The target was the protein component of ribonuclease P, the enzyme that trims the 5′ leader from precursor tRNA, from a bacterium of the Terrabacteria group. The site lay where a helix meets a sheet, with hydrophobic side chains at its center and basic ones around its rim.

Target sequence: MKVKNRIKKSEEFQSMIKKGTKVVNPSFVIYYQPKEKDEARIGISVSKKLGNAVHRNLYKRQVRMMCHELVDFQNTNYDMVMIIRFNYSSLSYEENKNNLEKLLIKAKIK

Starting design, a helical minibinder of 72 residues: SFIYDVMQSMGLDDKAAKKLAKMSDDDFEDYAHDRAEEVLGEYGQGDNEEYIAIVVLYLQLVRDEGKELLAQ

The two are predicted to dock like this:
């Protein structure tokens, strides 16, 4: 079976990281670039310093929820990779959501 | 870029993708972080948390592709 469509997904991520512009604050690093396909995509990763797998998975779920509240993915023109930084764990859900929104506005994604 | 070259150097193919896809979520989580530190450590970057997070996400995407392969 051909693997070209699967490698292209991983290759699209690699291209974004290679060429992508980023915005940063204490809670997030966001790499972004214009999407290359019909649907926008988000990747979320978390610093190992934020805790064990249970905590890291919780934070990823929280950030996915924030994105659904802040971004219309059907209409956004950007693919994004979000890295959750250590300071995230010292802030409330709403404080982190505000920090995320500020970065999305700065990058003109929202 | 350095991190692009790191990901390219990992040589992940369909066989690797399927292997990752067959791991439990907990085993994958441990493997991905350990593997990211190991690969980046070869370049003196094994403690770079941003780069580790990038490589872990790359491994997750390859794993997701492996799940699609196994579902066919």
């Amino acid at each position: 079976m051909k693997v070209k469509n699967r490698i292209k997904k991983s290759e699209e991520f690699q291209s974004m990281i290679k060429k992508g512009t980023k915005v940063v604050n204490p809670s997030f690093v966001i790499y972004y670039q214009p999407k290359e396909k019909d649907e926008a995509r988000i990747g979320i990763s978390v610093s190992k310093k934020l805790g064990n797998a249970v905590h890291r998975n919780l934070y990823k779920r929280q950030v996915r929820m924030m994105c659904h509240e802040l971004v219309d993915f059907q209409n956004t023109n950007y693919d994004m990779v979000m890295i959750i930084r250590f300071n995230y764990s010292s802030l409330s859900y709403e404080e982190n959501k505000n920090n995320l929104e500020k970065l999305l506005i700065k990058a003109k994604i929202k | 870029s350095f991190i692009y070259d790191v990901m390219q150097s990992m040589g992940l193919d369909d066989k690797a993708a399927k292997k990752l896809a067959k791991m439990s979520d907990d085993d994958f989580e441990d493997y991905a972080h350990d593997r990211a530190e190991e690969v980046l450590g070869e370049y003196g970057q094994g403690d770079n948390e941003e780069y580790i997070a990038i490589v872990v996400l790359y491994l997750q995407l390859v794993r997701d592709e492996g799940k699609e392969l196994l579902a066919q």

All structures and binding effects described here were computed rather than measured.

At the start, the binder's fourth helix laid I54, L57, Y58 and L61 around target F13, while binder A53 made a backbone hydrogen bond to target S45. From the first helix, binder Y4 and M7 rested on the target helix bearing Q14, I17 and K18. From the third, binder E29 and E37 formed salt bridges with target R56 and K48. Each mutant was made from, and compared with, the best design so far, called the working design.

The mutant E37K/E49D/E50D/L57A was predicted to leave the stability of the complex about unchanged. Binder K37 lost the salt bridge to target K48, and binder A57 kept target F13 but no longer reached the sheet. Binder D49 traded a hydrogen bond to target S47 for a salt bridge with target K49, while binder D50 left target K22, V29 and Y31 to pair with R85. Binder D30 also took over the bridge to target K48, so new charge pairs may have offset the lost packing. The edits were not kept.

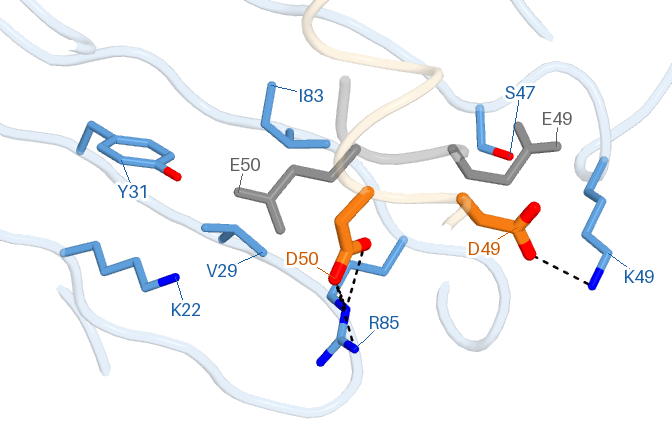
Binder edits E50D and E49D near target K22, Y31, S47, K49 and R85, with old side chains in gray, new ones in orange and target residues in blue. These views use one predicted model apiece and draw its polar contacts as dashes; the description keeps to bonds found in a majority of the models.

M7F/H33D/Y58A/E65K was predicted to destabilize the complex greatly. The mutant could not be placed reliably, so only the old contacts offered clues. Binder M7 and Y58 had both covered target F13 and Q14, binder H33 had lain against target K48 and R56, and binder E65 had hydrogen bonded to target S10. Removing a ring and replacing a hydrogen bond acceptor with lysine could both have been costly, but no edit was isolated.

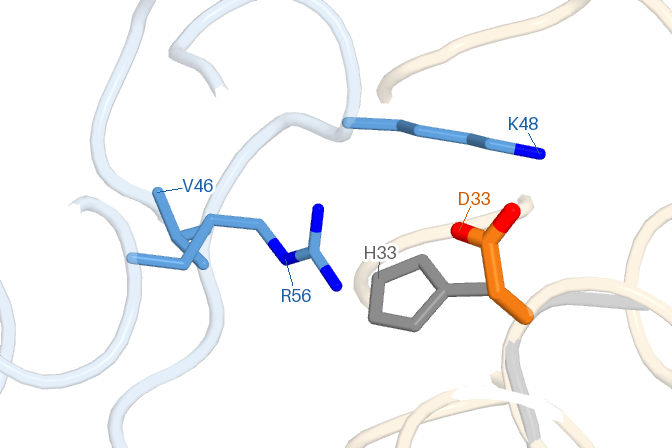
Binder edit H33D beside target V46, K48 and R56, with the mutant laid onto the earlier design's pose.

For E49K/Y58R/L69V, the prediction was a strongly destabilized complex, with no dependable binding geometry. Binder E49 had touched target S47 and K49, and binder Y58 had covered target S10, F13 and Q14, whereas binder L69 had no lasting partner. Positive charges beside a target lysine and over a hydrophobic patch were plausible causes.

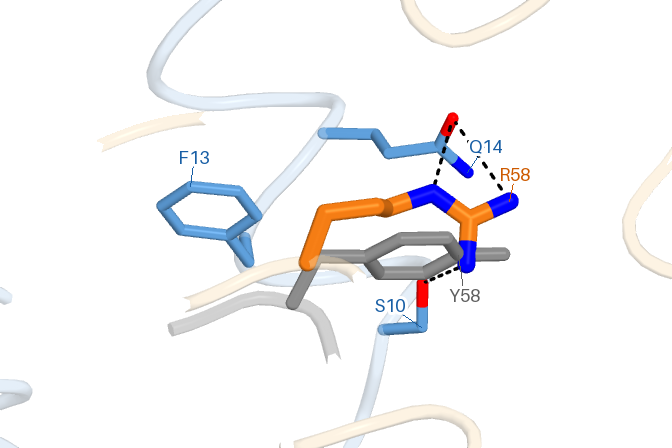
Binder edit Y58R with target S10, F13 and Q14.

E29Q/E37L/E50G/I54S brought a large predicted destabilization, and its position on the target was uncertain. The edits removed the acids that had paired with target R56, K48 and K22. They also put a small polar serine where binder I54 had nestled among target F13, I17, Y31 and I83. Charge pairing and central packing probably suffered together.

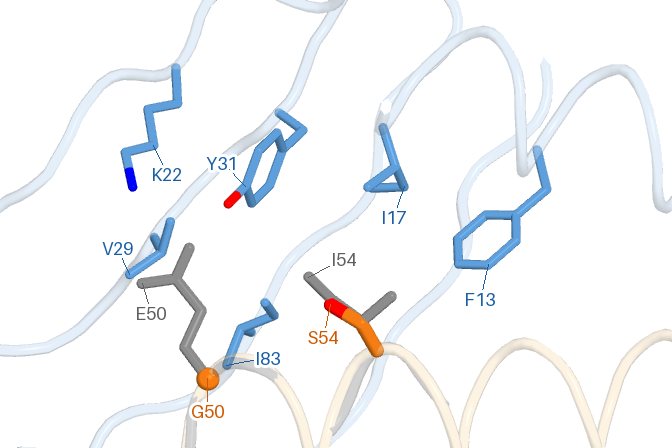
Binder edits I54S and E50G, overlaid on the earlier design's pose, with target F13, I17, K22, V29, Y31 and I83.

Y4R/Y58F/E65R was predicted to destabilize the complex. Binder Y4 had rested on target Q14 and K18, but arginine only grazed Q14. Binder F58 kept target S10 alone of the tyrosine's partners, and binder R65 lost the hydrogen bonds to that serine. The binder shifted, drawing its I54 away from target Y31 and I83 and bringing its D25 and D26 to target N57. Arginines may have been poorly suited to so basic a surface.

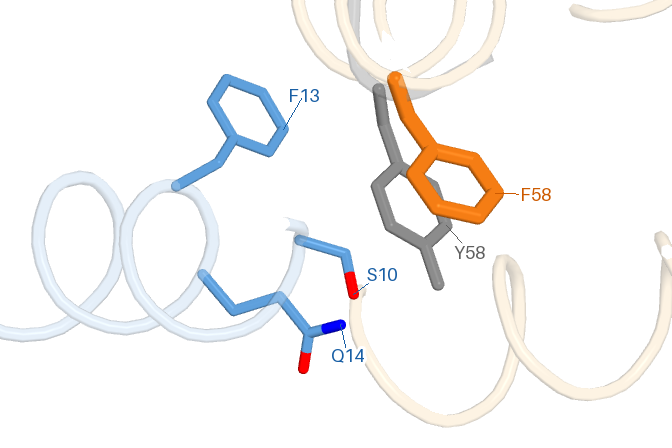
Binder edit Y58F with target S10, F13 and Q14.

The single edit E49S was predicted to stabilize the complex. At the start of the binder's fourth helix, serine gave up the glutamate's hydrogen bond to target S47 but stayed against target K49, and binder A53 gained contact with target V46. A shorter side chain may have let the helix settle against the target strand. This mutant became the working design; in its model, binder E50 paired with target R85 and binder Q8 hydrogen bonded to target Q14.

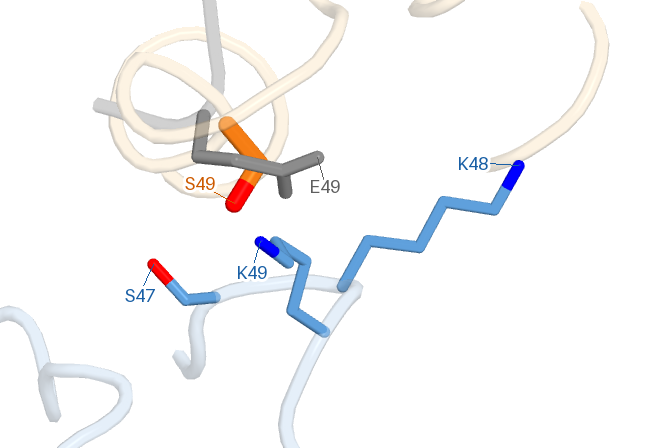
Binder edit E49S with target S47, K48 and K49.

With M7W, the complex was predicted to be greatly destabilized. Methionine had fitted against target F13, Q14 and I17, whereas tryptophan lay on target S10. The binder moved toward target A53 and N57, and its Y4 lost target K18, its Q8 the bond to target Q14, and its A53 target V46. The rigid indole was probably too bulky for the space that methionine had occupied.

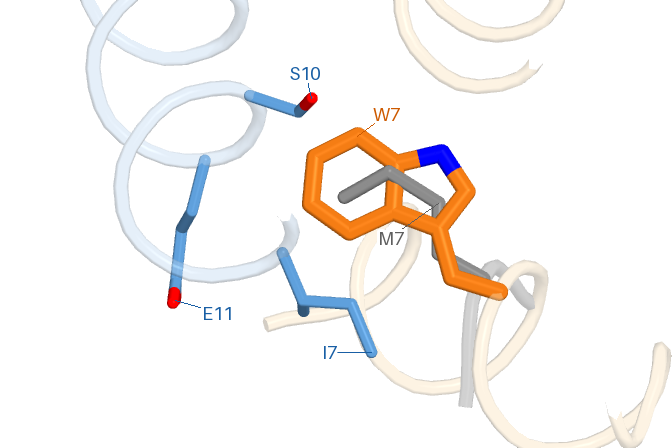
Binder edit M7W near target I7, S10 and E11, with the old binder laid onto the new pose.

Y4Q/G46V/S49H/E50W was also predicted to destabilize the complex severely. Binder W50 found hydrophobic partners in target I17, Y31 and I83 but gave up the salt bridge with target R85. Binder Q4 kept only target Q14, binder H49 scarcely reached target K49, and binder V46, in a loop, had no persistent contact. The binder shifted, and its M7 came off target I17. New packing at one position evidently did not make up for the disruption elsewhere.

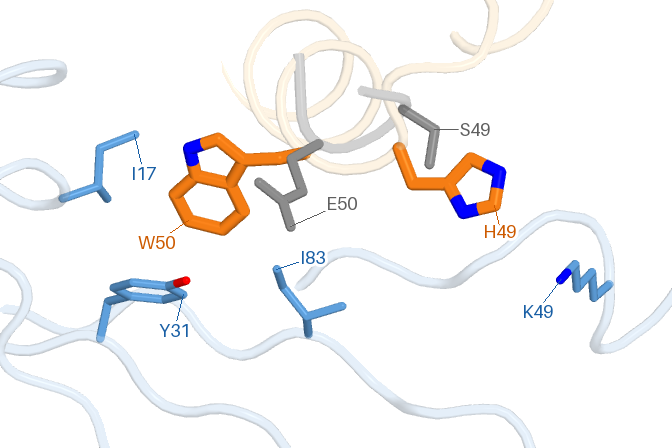
Binder edits E50W and S49H near target I17, Y31, K49 and I83, with the old binder laid onto the new pose.

I54M/L57F/Y58E/L61F gave a large predicted loss of stability, and no trustworthy arrangement of the complex emerged. All of these binder positions had touched target F13. Adding rings, exchanging a branched side chain for a flexible one and introducing a charge may together have spoiled that fit, though the individual effects could not be separated.

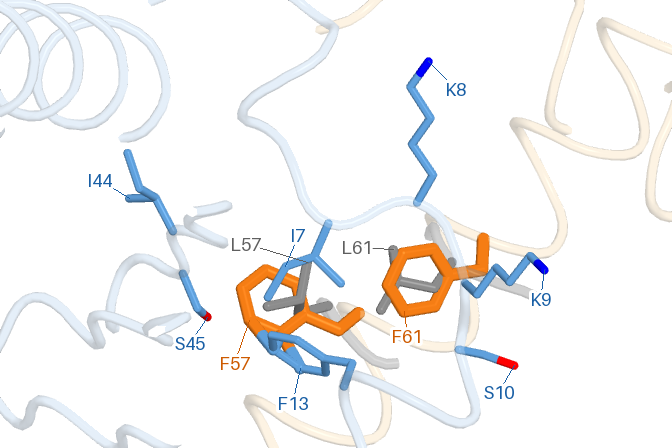
Binder edits L57F and L61F with target I7, K8, K9, S10, F13, I44 and S45.

K19R was predicted neither to stabilize nor to destabilize the complex appreciably. This position, in the binder's second helix, made no sustained contact with the target as lysine or as arginine, and the charge was conserved. The working design stayed as it was.

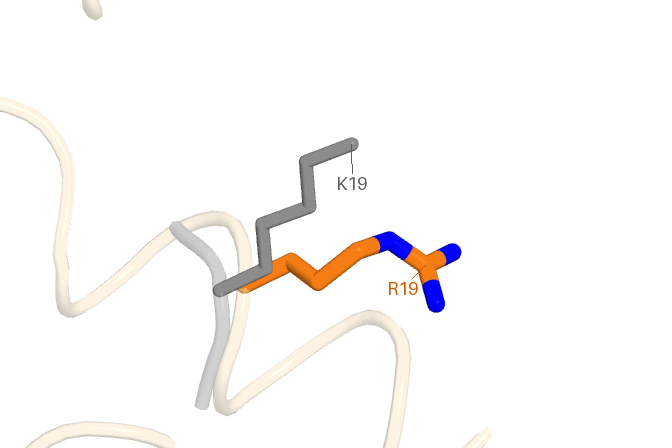
Binder edit K19R, with no target residue close enough to be drawn.

M7H/Q8E/H33E/A53H was predicted to destabilize the complex sharply, leaving the binder's placement unresolved. Binder A53 had sat close against target S45, V46 and I83, where histidine may have crowded out the backbone hydrogen bond. The other edits put a polar ring near target F13 and I17 and altered the partners of target Q14 and R56, so they too could have contributed.

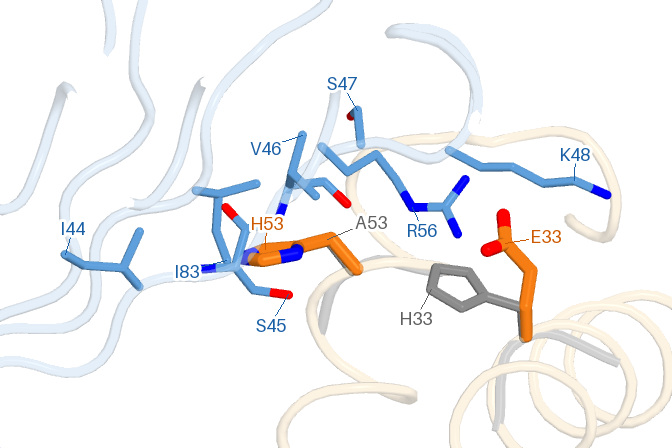
Binder edits A53H and H33E, overlaid on the earlier design's pose, with target S45, V46, K48, R56 and I83.

The edits Q8M/E50Q/L61S destabilized the modelled complex. Binder L61 had covered target I7, S10 and F13, and serine held none of them. Binder Q50 lay on target I17 without the salt bridge to R85, and binder M8 left target Q14 for K4 and I7. As the binder moved toward the target's N-terminus, its Y4 lost target Q14 and K18 and its M7 lost target F13. Removing a hydrophobic anchor and a charge pair may have allowed the slide.

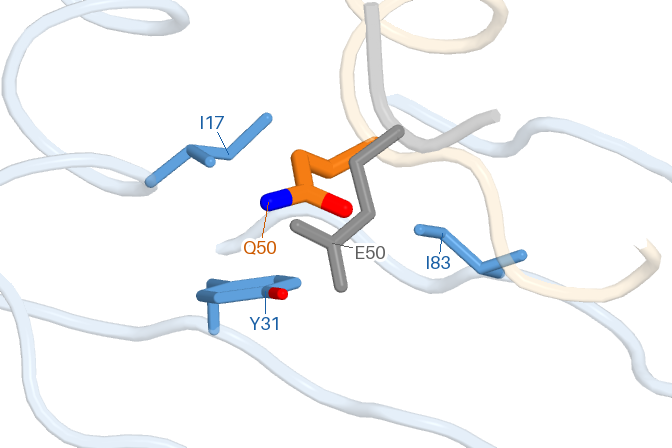
Binder edit E50Q near target I17, Y31 and I83, with the old binder laid onto the new pose.

For M7I/K19R/L57F, the prediction was a stabilized complex. Binder F57 retained the leucine's contacts with target F13, G43, S45 and V81 and also reached target I7. The binder's own I7 touched only target Q14, its Q8 lost the hydrogen bond there, and its R19 stayed clear of the target. Better filling of the space over the sheet by phenylalanine was the likeliest explanation, although L57F was never tried alone and had earlier appeared in a destabilizing combination. All three edits were carried forward.

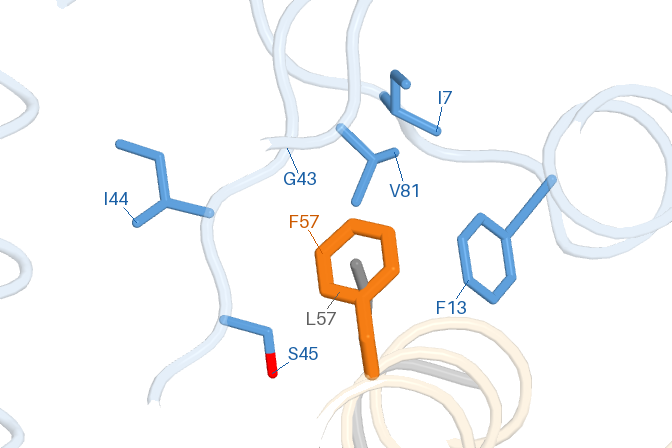
Binder edit L57F with target I7, F13, G43, I44, S45 and V81.

I3L/H33D/S49D/Y58N was predicted to stabilize the complex further. Binder D49, still short, added a salt bridge with target K49, and binder D33 placed an acid against target K48. Binder N58 hydrogen bonded to target S10 while staying on F13, and binder L3 only brushed target I17 and Y31. Elsewhere, binder S1 bonded to the backbone of target I17 and binder Q8 regained target Q14, while binder A53 lost packing on target S45 and binder E65 kept only its backbone bond to target S10. A closer polar match to the rim may have been responsible. The whole set entered the working design, including H33D, previously part of a destabilizing mutant.

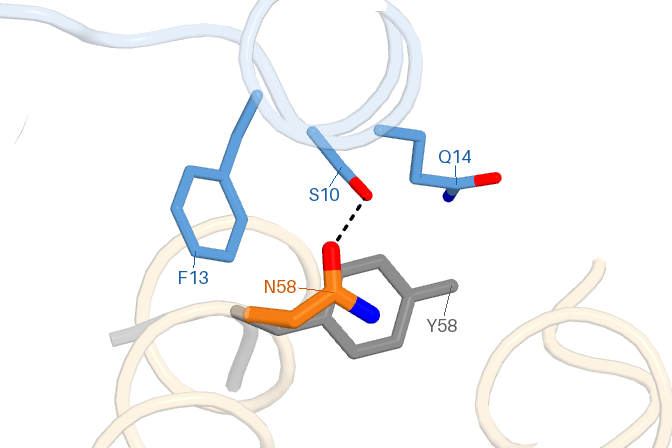
Binder edit Y58N with target S10, F13 and Q14.

Y4Q alone was predicted to destabilize the complex greatly, and the binder no longer had a well-defined position. The tyrosine had spread across target Q14, I17 and K18. Glutamine lacks a broad, flat face, so the ring was probably what held the binder's first helix against the target helix.

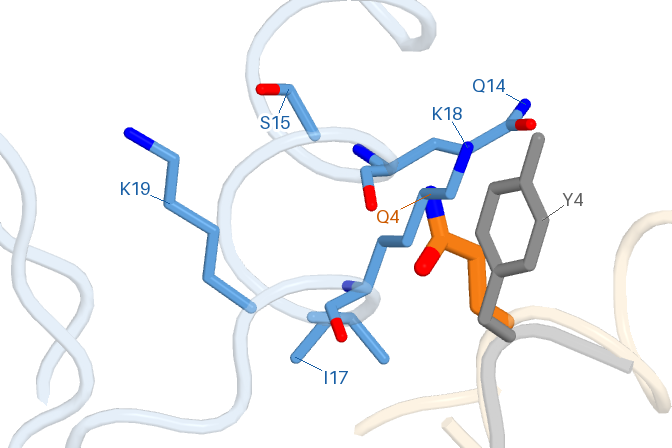
Binder edit Y4Q, overlaid on the earlier design's pose, with target Q14, S15, I17, K18 and K19.

With A53Y/L61W/V62S, a large destabilization was predicted, and the bound structure remained uncertain. Binder A53 had made the backbone hydrogen bond to target S45, binder L61 had fitted between target F13 and the stretch from I7 to S10, and binder V62 had only skimmed target S10. Large rings may have overfilled the close-fitting positions.

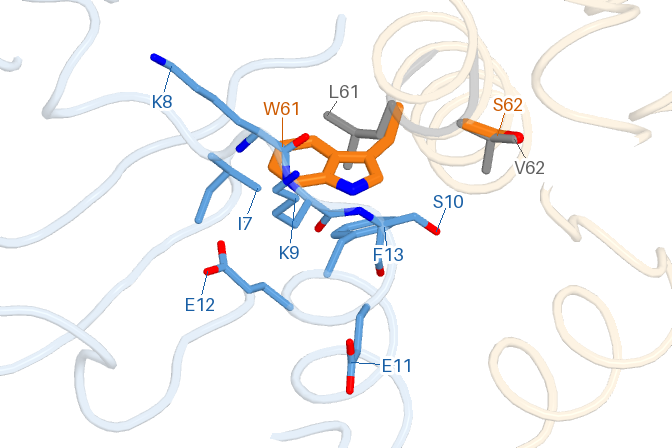
Binder edits L61W and V62S, overlaid on the earlier design's pose, with target residues I7 through F13.

The best design overall differed from the start by I3L/M7I/K19R/H33D/E49D/L57F/Y58N. It was predicted to form a far more stable complex than the starting design, and its interface was modelled with confidence.

Final sequence: SFLYDVIQSMGLDDKAAKRLAKMSDDDFEDYADDRAEEVLGEYGQGDNDEYIAIVVFNLQLVRDEGKELLAQ

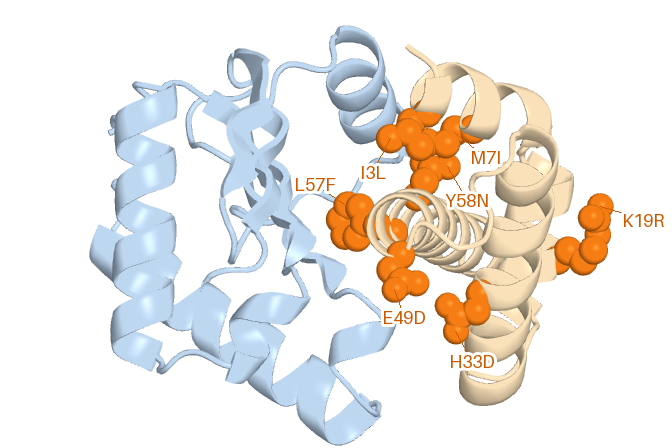
The whole final complex, with the target in pale blue, the binder in pale orange and side chains that differ from the start as orange spheres.

Taken together, the predictions favored a hydrophobic center built from binder I54, F57 and L61 around target F13 and the neighboring sheet, with a small residue at binder position 53 beside target S45. On the binder's first helix they favored tyrosine at position 4 and a moderately sized nonpolar residue at 7. Binder position 58 accepted asparagine, which bonded to target S10, and position 49 did best with a short side chain, serine or aspartate. Around the rim, binder E29, D33, D49 and E50 faced target R56, K48, K49 and R85 respectively, while binder E65 and E68 met target K9. The clearest things to avoid, each shown by a single edit, were glutamine in place of binder Y4 and tryptophan at position 7. Combined edits argued more tentatively against bulk at binder position 53, serine at 54 or 61, and added positive charge facing the target's basic rim.